Designing a minibinder for a ComF family protein

How does a small helical protein grip a surface where greasy side chains lie among charged and polar ones? This site on the ComF family protein of Lactobacillus selangorensis offers leucines and phenylalanines to cover, but also arginines, asparagines and backbone groups that are costly to strip of water.

The target sequence: MQIACPGCCRPKTAHLCDECQRWQHLYPQEHFRHTALFHFNPAMSTYFQNYKTHGDYRLRRLFECNLKHYFETVTDDCLFVPIPTDAKHAERRGFDPVQGIYGEVVSLTPLLNKKTTAMAQAAKSRAGRLASPQFFEWSAATAVPASKRILLLDDVYTTGRTLFHARACLRQAGYQGRIDSFSVAR

The starting binder: MSHREIVEEFRRRMARAARTMDASELFSEFIRLALEFLRQGEDLTRSVMVQMQEIFQEFLEKIRRGRR

A model of the two together, with the target as the first chain:
Amino acid sequence: MQIACPGCCRPKTAHLCDECQRWQHLYPQEHFRHTALFHFNPAMSTYFQNYKTHGDYRLRRLFECNLKHYFETVTDDCLFVPIPTDAKHAERRGFDPVQGIYGEVVSLTPLLNKKTTAMAQAAKSRAGRLASPQFFEWSAATAVPASKRILLLDDVYTTGRTLFHARACLRQAGYQGRIDSFSVAR
Amino acid sequence: MSHREIVEEFRRRMARAARTMDASELFSEFIRLALEFLRQGEDLTRSVMVQMQEIFQEFLEKIRRGRR
Repeated sequence: MQIACPGCCRPKTAHLCDECQRWQHLYPQEHFRHTALFHFNPAMSTYFQNYKTHGDYRLRRLFECNLKHYFETVTDDCLFVPIPTDAKHAERRGFDPVQGIYGEVVSLTPLLNKKTTAMAQAAKSRAGRLASPQFFEWSAATAVPASKRILLLDDVYTTGRTLFHARACLRQAGYQGRIDSFSVAR
Repeated sequence: MSHREIVEEFRRRMARAARTMDASELFSEFIRLALEFLRQGEDLTRSVMVQMQEIFQEFLEKIRRGRR
């Protein structure tokens, strides 16, 4: 049995790691759990450089079997919500990396759009005395019932910032149910 | 190489790696080989990639059970 952080599955810690403690301090009412399938290492870094930076769409399926095996164990009634890429990166790359990785593994329910670079820069200019501007905006027409857990899907977890912005966006839109997250690597 | 030849070469490389590598090293070798085949112009179709993933999983399970 592997000892790991209960918040983000960082290896070799028996309790909530420092990063998760900081998130818990900022969001004291939230219960969160992030799971990652693999450890982020130099090989995984090279994979993402080829997949995301060089745009090699063939690589989207490299972990498909591993992901399918994992998600077969997810038996609760949940929605799989992809973390979106911004429009400029999608246009340059030609695809959404999270949609490519997960689209044949689970049924995705897109609830979020990423704010454009211009919108983020405008918000930053006005936010001189405020916290970092929100990354995402709600894009669904209907509410999600609180009885349905939301599982946020991303490619890589580093500090949790992206996922906590997504969480905050869902709360701001009125969702009150459980929010957990998953990535290919951390 | 043909699709069969790609899969056979991948199996040989995984089998060799599994004799000395731990699970983390085997995972790195899997990624490295897939990228190397793509760089060499090999046709990694969905079927070929599925077979490579199945082979990787086979050897990963052998390592985790303590067999090599």

The binder's second helix lies against target Phe38, Met44, Leu59, Leu62 and Phe63, while its third runs past target Arg58, Arg61, Cys65 and Asn66. All structures and outcomes here come from computation, and none has been measured. Each variant makes its swaps in the baseline, the best binder so far, and is judged against it.

Variant 1. True or false: Phe30His changes binding very little. Prediction: false; binding deteriorates. Binder Phe30, on the second helix, rests against target Leu62 and Phe63. With histidine there, the binder cannot be placed reliably on the target. A smaller, more polar ring may cover this hydrophobic pair less well in the starting design, which remains the baseline.

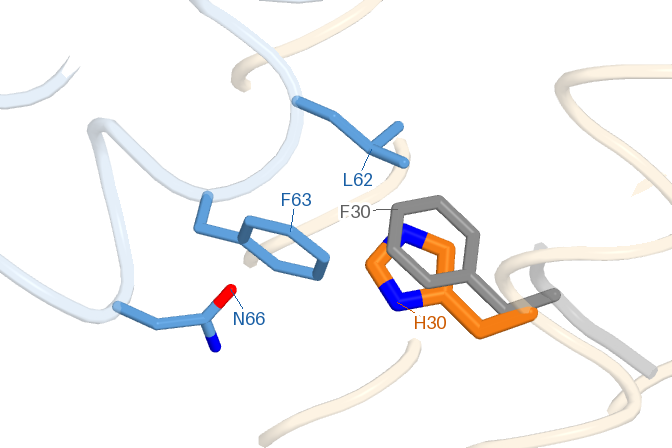
Phe30His is shown with the old side chain in gray, the new one in orange, and target Leu62, Phe63 and Asn66 in blue. Here and below, any dashes link polar atoms that lie close in one sampled model; the text goes by what most predictions agree on, which may be fewer bonds.

Variant 2. Could you tell me whether Arg46Ala is likely to hurt the interaction? Prediction: yes, it likely does. Binder Arg46, on the third helix, leans on target Arg61 and forms a salt bridge with Glu64, despite the nearby positive charges of Arg61 and Lys68. Alanine leaves the docking uncertain, perhaps because losing those contacts outweighs any relief from repulsion. Arginine stays.

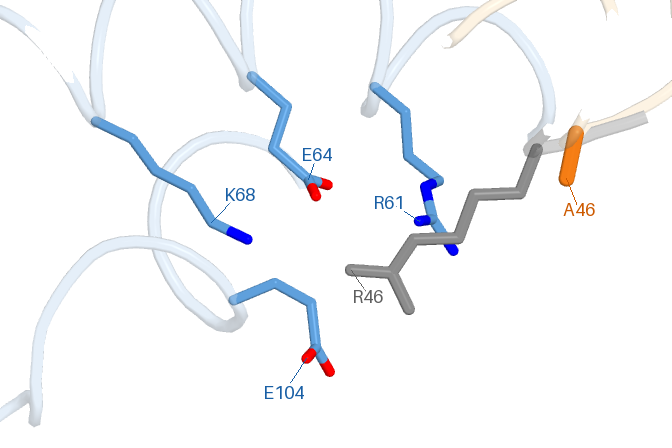
Arg46Ala is shown with target Arg61, Glu64, Lys68 and Glu104.

Variant 3. What verdict would you give Leu35Val with Arg46Ile? Prediction: strongly unfavourable; binding goes far down. Binder Leu35, on the second helix, reaches target Thr46, Asn50 and Leu59. Valine is shorter, isoleucine cannot replace the salt bridge of binder Arg46, and both branch close to the backbone, which helices tend to dislike. No dependable complex emerges, and either swap could be responsible. Both are dropped.

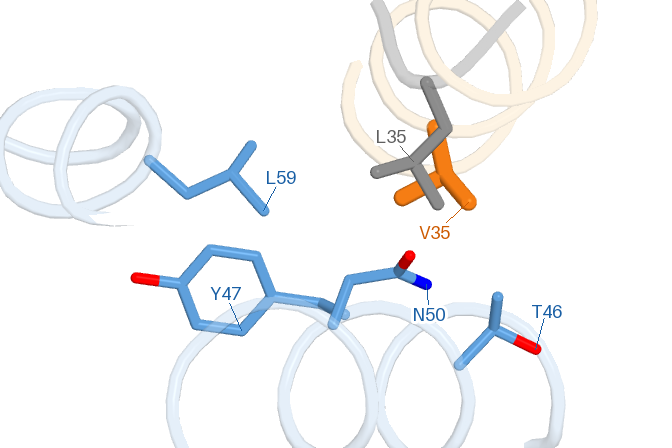
Leu35Val is shown with target Thr46, Tyr47, Asn50 and Leu59.

Variant 4. Any binding benefit from Met49Ile? Prediction: none; it is a liability here. Binder Met49, on the third helix, lies along target Arg58 and Arg61. The stiffer isoleucine may fit this particular interface less easily, but its contacts cannot be read because the binder's position is uncertain. The baseline is unchanged.

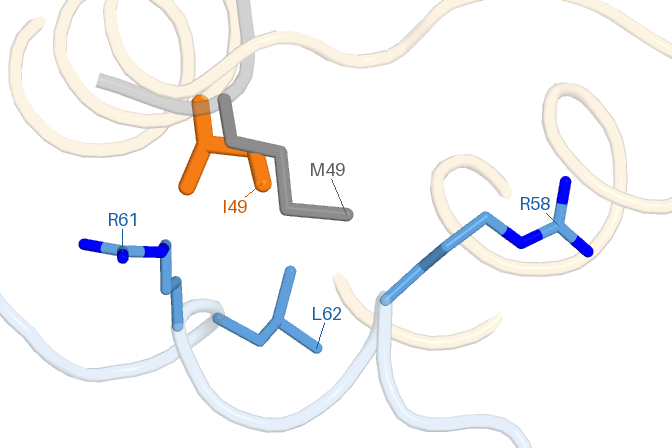
Met49Ile is shown with target Arg58, Arg61 and Leu62.

Variant 5. True or false: Ile31Asn makes little difference to binding. Prediction: false; binding deteriorates sharply. Binder Ile31, on the second helix, nestles among target Ala43, Met44 and Phe63. Asparagine yields no trustworthy docking, plausibly because its amide would give up water for nonpolar neighbours that offer little in return. Isoleucine stays.

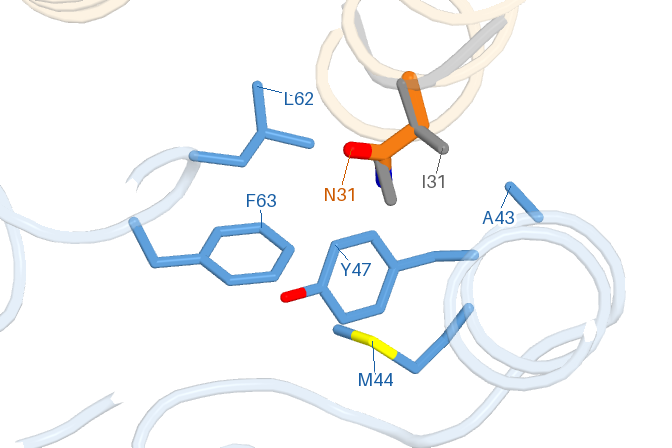
Ile31Asn is overlaid on the baseline's pose, with target Ala43, Met44, Tyr47, Leu62 and Phe63.

Variant 6. Would you expect Ser28Leu to hurt the interaction? Prediction: yes, badly. Binder Ser28, on the second helix, makes a hydrogen bond to target Asn41. Leucine has no hydroxyl for that bond and needs more room, either of which could explain why the variant has no convincing bound arrangement. Serine is kept.

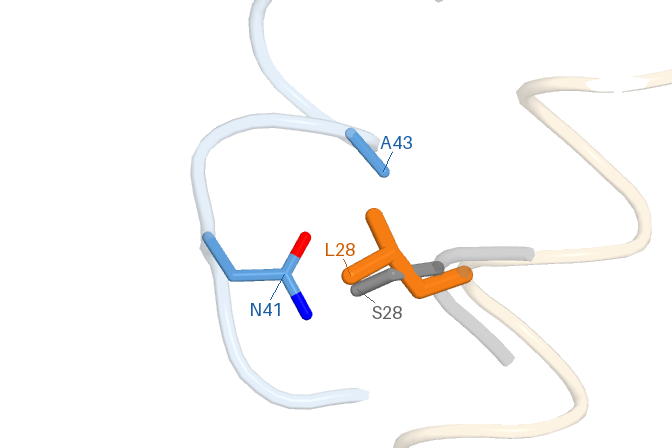
Ser28Leu is shown with target Asn41 and Ala43.

Variant 7. What is your verdict on Leu35Ala? Prediction: very unfavourable; binding falls steeply. A lone methyl group is unlikely to reach across target Thr46, Asn50 and Leu59 as leucine does, and the binder's placement becomes doubtful. Since this swap comes alone, it suggests that leucine's bulk matters in its own right. The baseline stands.

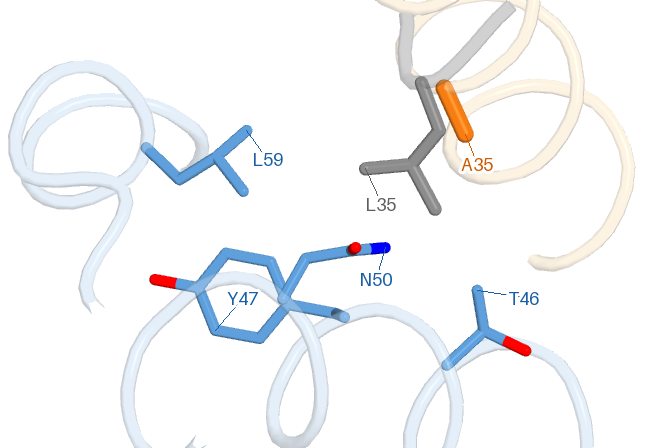
Leu35Ala is shown with target Thr46, Tyr47, Asn50 and Leu59.

Variant 8. Any gain from Ala34Arg? Prediction: none; it is a serious liability. Binder Ala34, on the second helix, sits against target Leu62. Arginine probably crowds that spot while bringing a charge to a hydrophobic surface, and no reliable complex is found. Alanine remains.

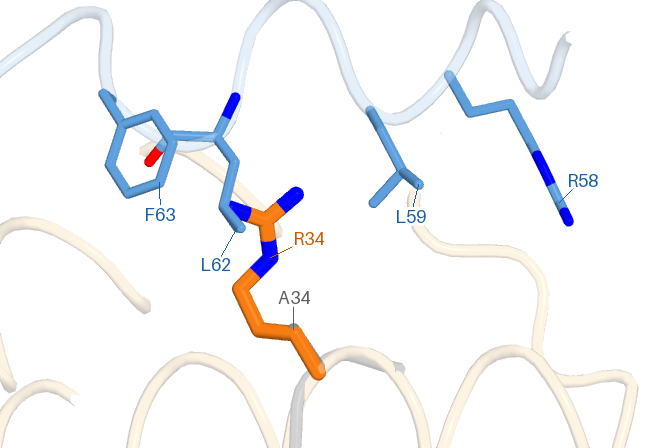
Ala34Arg is overlaid on the baseline's pose, with target Arg58, Leu59, Leu62 and Phe63.

Variant 9. True or false: Gln53Ser with Gln57His leaves binding much as it was. Prediction: false; binding improves. On the third helix, binder Gln53 hydrogen-bonds to the target backbone at Arg61, Leu62, Glu64 and Cys65, and serine keeps only the bonds to Leu62 and Cys65. Binder position 57 trades a hydrogen bond to target Asn66 for contact with Cys65 and His69. Elsewhere, binder Phe27 gains target Asn41, binder Met49 gains target Leu62, and binder Ile31 exchanges target Met44 for Tyr47. The helices may be settling more comfortably, though this comparison cannot credit either swap alone. Both enter the baseline.

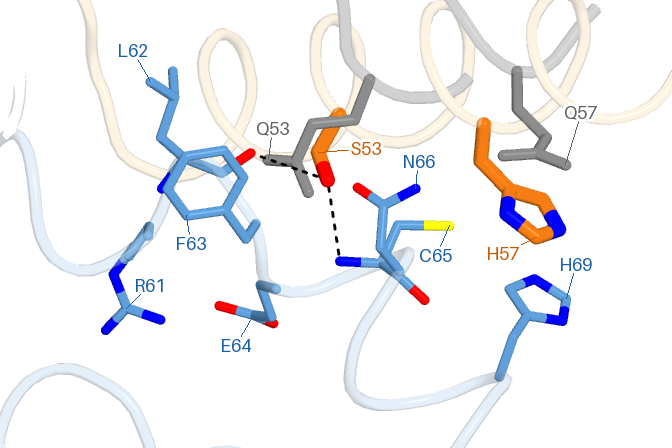
Gln53Ser and Gln57His are shown with target Arg61 through Asn66 and His69.

Variant 10. Could you say whether Leu38Phe with Glu54Asp is likely to hurt? Prediction: yes, it likely weakens the interaction. At binder position 38, on the second helix, phenylalanine meets target Arg58 and Leu59 just as leucine does. At position 54, on the third, aspartate retains glutamate's contact with target Cys65. Binder Ile31 even gains target Leu62, so the contacts do not explain the loss. Neither swap is kept.

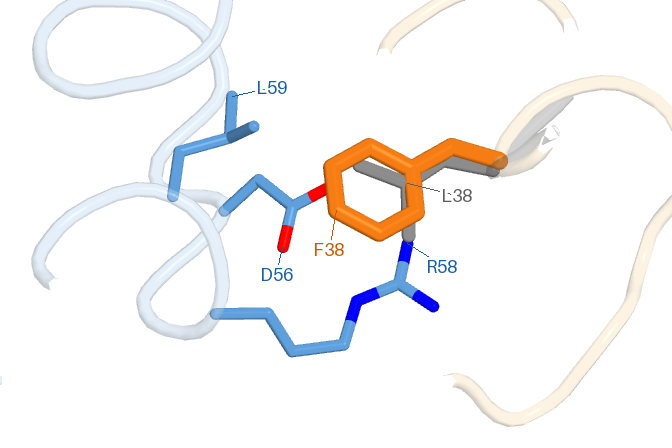
Leu38Phe is shown with target Asp56, Arg58 and Leu59.

Variant 11. How would you judge Glu54Leu with Arg64Val? Prediction: highly unfavourable; binding drops a long way. Leucine still touches target Cys65, while valine, farther along the third helix, loses only the glancing contact of binder Arg64 with target Leu37. Such small changes hardly account for the result. Replacing charged, helix-friendly residues with greasy ones might unsettle the binder itself, but that is conjecture. The pair is discarded.

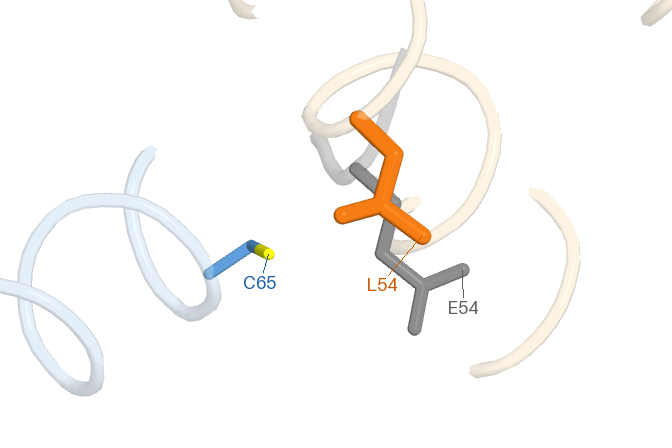
Glu54Leu is shown with target Cys65.

Variant 12. Any binding benefit from Met49Ile on the present baseline? Prediction: yes, a benefit. Binder Met49 now touches only target Leu62, whereas isoleucine also lies against Arg58 and Arg61, whose hydrocarbon stems can serve as nonpolar surface. The same swap loses in variant 4, so its value apparently depends on the changes at binder positions 53 and 57. Ile49 joins the baseline.

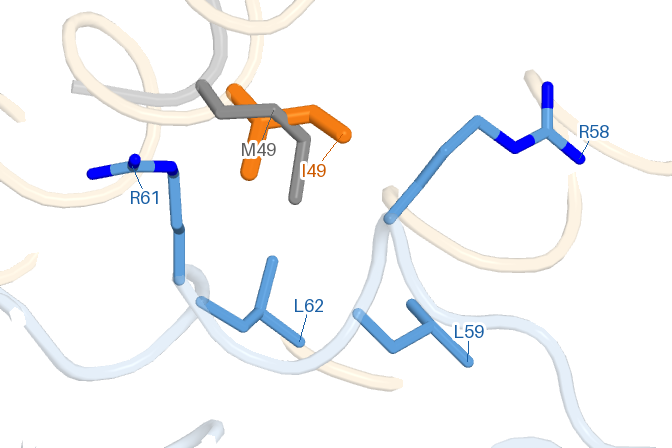
Met49Ile is shown with target Arg58, Leu59, Arg61 and Leu62.

Variant 13. True or false: Ile49Phe hardly alters binding. Prediction: false; binding deteriorates greatly. Phenylalanine keeps target Arg58 and Leu62 but loses Arg61. Being hydrophobic seems insufficient here, since a broad, flat ring may sit awkwardly where a compact branched chain fits. Isoleucine stays.

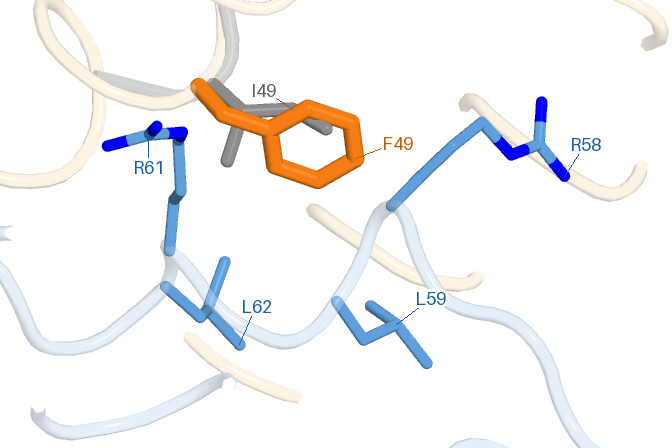
Ile49Phe is shown with target Arg58, Leu59, Arg61 and Leu62.

Variant 14. Would you say Ala34Gly with Arg46Lys is likely to hurt the interaction? Prediction: yes, it probably does. Glycine gives up alanine's contact with target Leu62 and may loosen the second helix. Lysine, like arginine, touches target Arg61 and holds a positive charge near it. The backbone of binder Leu38 gains a hydrogen bond to target Arg58, apparently too little compensation. The swaps' effects cannot be separated, and both are dropped.

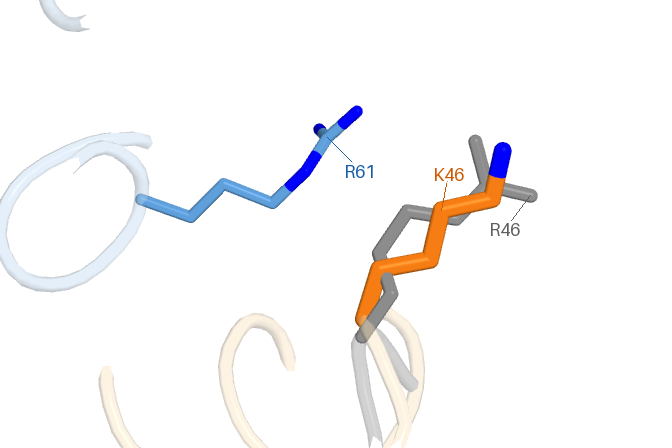
Arg46Lys is shown with target Arg61.

Variant 15. What verdict would you give Phe30His on the present baseline? Prediction: favourable; binding goes up. Histidine preserves the ring's contacts with target Leu62 and Phe63 and adds a hydrogen bond to the Leu62 backbone. Binder Ser53 releases its own bond to that backbone and comes against target Phe63. Unlike the starting interface in variant 1, the remodelled one seems to hold the polar ring where it has a partner. His30 is carried forward.

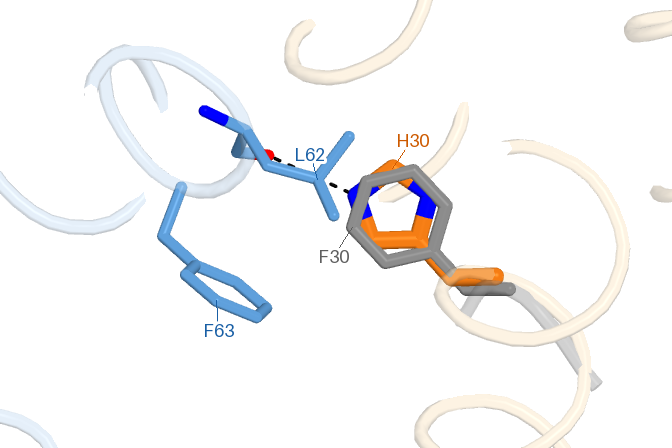
Phe30His is shown with target Leu62 and Phe63.

Variant 16. Any advantage in Ser53Asn? Prediction: none; it is a liability. Binder Ser53 touches target Phe63 and bonds to the Cys65 backbone. Asparagine makes broader contact, bonding to the target backbone at Leu62, Glu64, Cys65 and Asn66, and both it and binder His57 bond to the Asn66 side chain. Yet binder His30 loses its bond to target Leu62. That loss, or the cost of burying a larger polar group, may outweigh the additions. Serine stays.

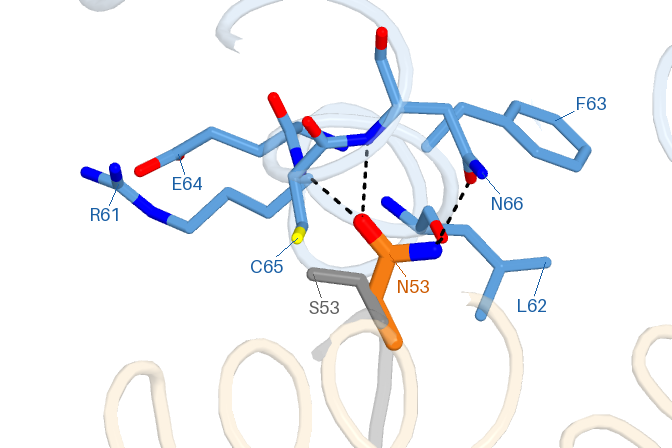
Ser53Asn is shown with target Arg61 through Asn66.

Variant 17. True or false: Ile49Asp changes binding very little. Prediction: false; binding deteriorates. A negative charge might seem suited to the target's arginines, but aspartate forms no salt bridge, touching Arg61 while losing Arg58 and Leu62. Although binder Ser53 picks up contact with target Leu62, the lost nonpolar cover probably matters more. The baseline holds.

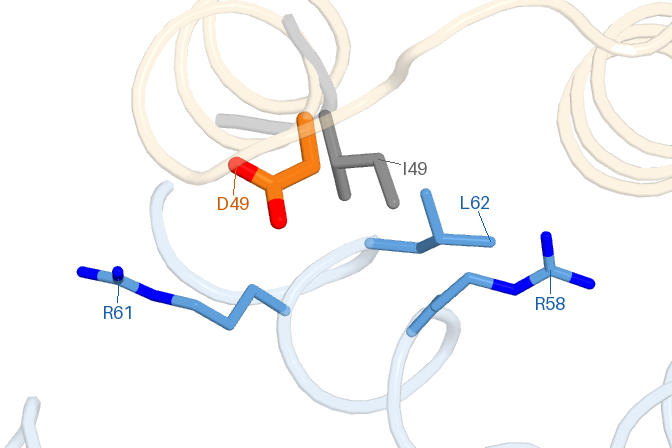
Ile49Asp is shown with target Arg58, Arg61 and Leu62.

Variant 18. Could you tell me whether Ser53Gln is likely to hurt the interaction? Prediction: yes, severely. With serine touching target Phe63 and bonding to the Cys65 backbone, the complex is well defined, but with the original glutamine restored, the docking is unreliable. The longer chain may compete with binder His30 for room near target Leu62. This single swap shows that serine matters in the present setting, and it is retained.

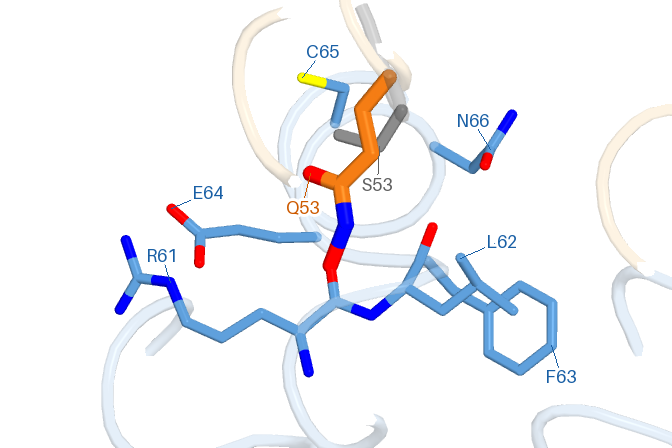
Ser53Gln is shown with target Arg61 through Asn66.

The best design overall is variant 15, which carries Phe30His, Met49Ile, Gln53Ser and Gln57His. It is predicted to bind far better than the starting binder, and its interface is modelled with confidence.

Its sequence: MSHREIVEEFRRRMARAARTMDASELFSEHIRLALEFLRQGEDLTRSVIVQMSEIFHEFLEKIRRGRR

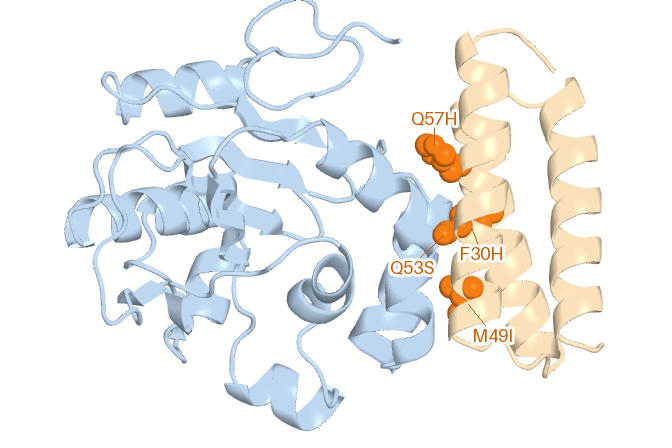
The whole final complex is shown with the target in pale blue, the binder in pale orange, and the side chains that differ from the start as orange spheres.

So what does this target want from a binder? On the second helix, the predictions favour a largely hydrophobic face: Ile31 against target Ala43, Tyr47 and Phe63, a small Ala34 against target Leu62, and a full-length Leu35 reaching target Thr46, Asn50 and Leu59. Binder Phe27 and Leu38 extend that face. Polar groups are favoured where they have a partner, as binder Ser28 does in target Asn41 and binder His30 does in the target backbone at Leu62.

On the third helix, the predictions favour a compact, branched Ile49 against target Arg58, Arg61 and Leu62, and a small Ser53 bonded to the target backbone at Cys65. Binder His57 lies against target Cys65 and His69, though its contribution is never tested alone, and no variant replacing binder Arg46 comes out ahead. His30 and Ile49 help only in designs that already carry Ser53 and His57, so a swap that loses in one setting can deserve another look.

The predictions argue against shortening binder position 35, or placing asparagine at 31, leucine at 28, arginine at 34, an aromatic ring or an acid at 49, or a larger amide at 53. At this site they favour side chains that fit together around target Leu62 and Phe63 over those that simply add hydrogen bonds.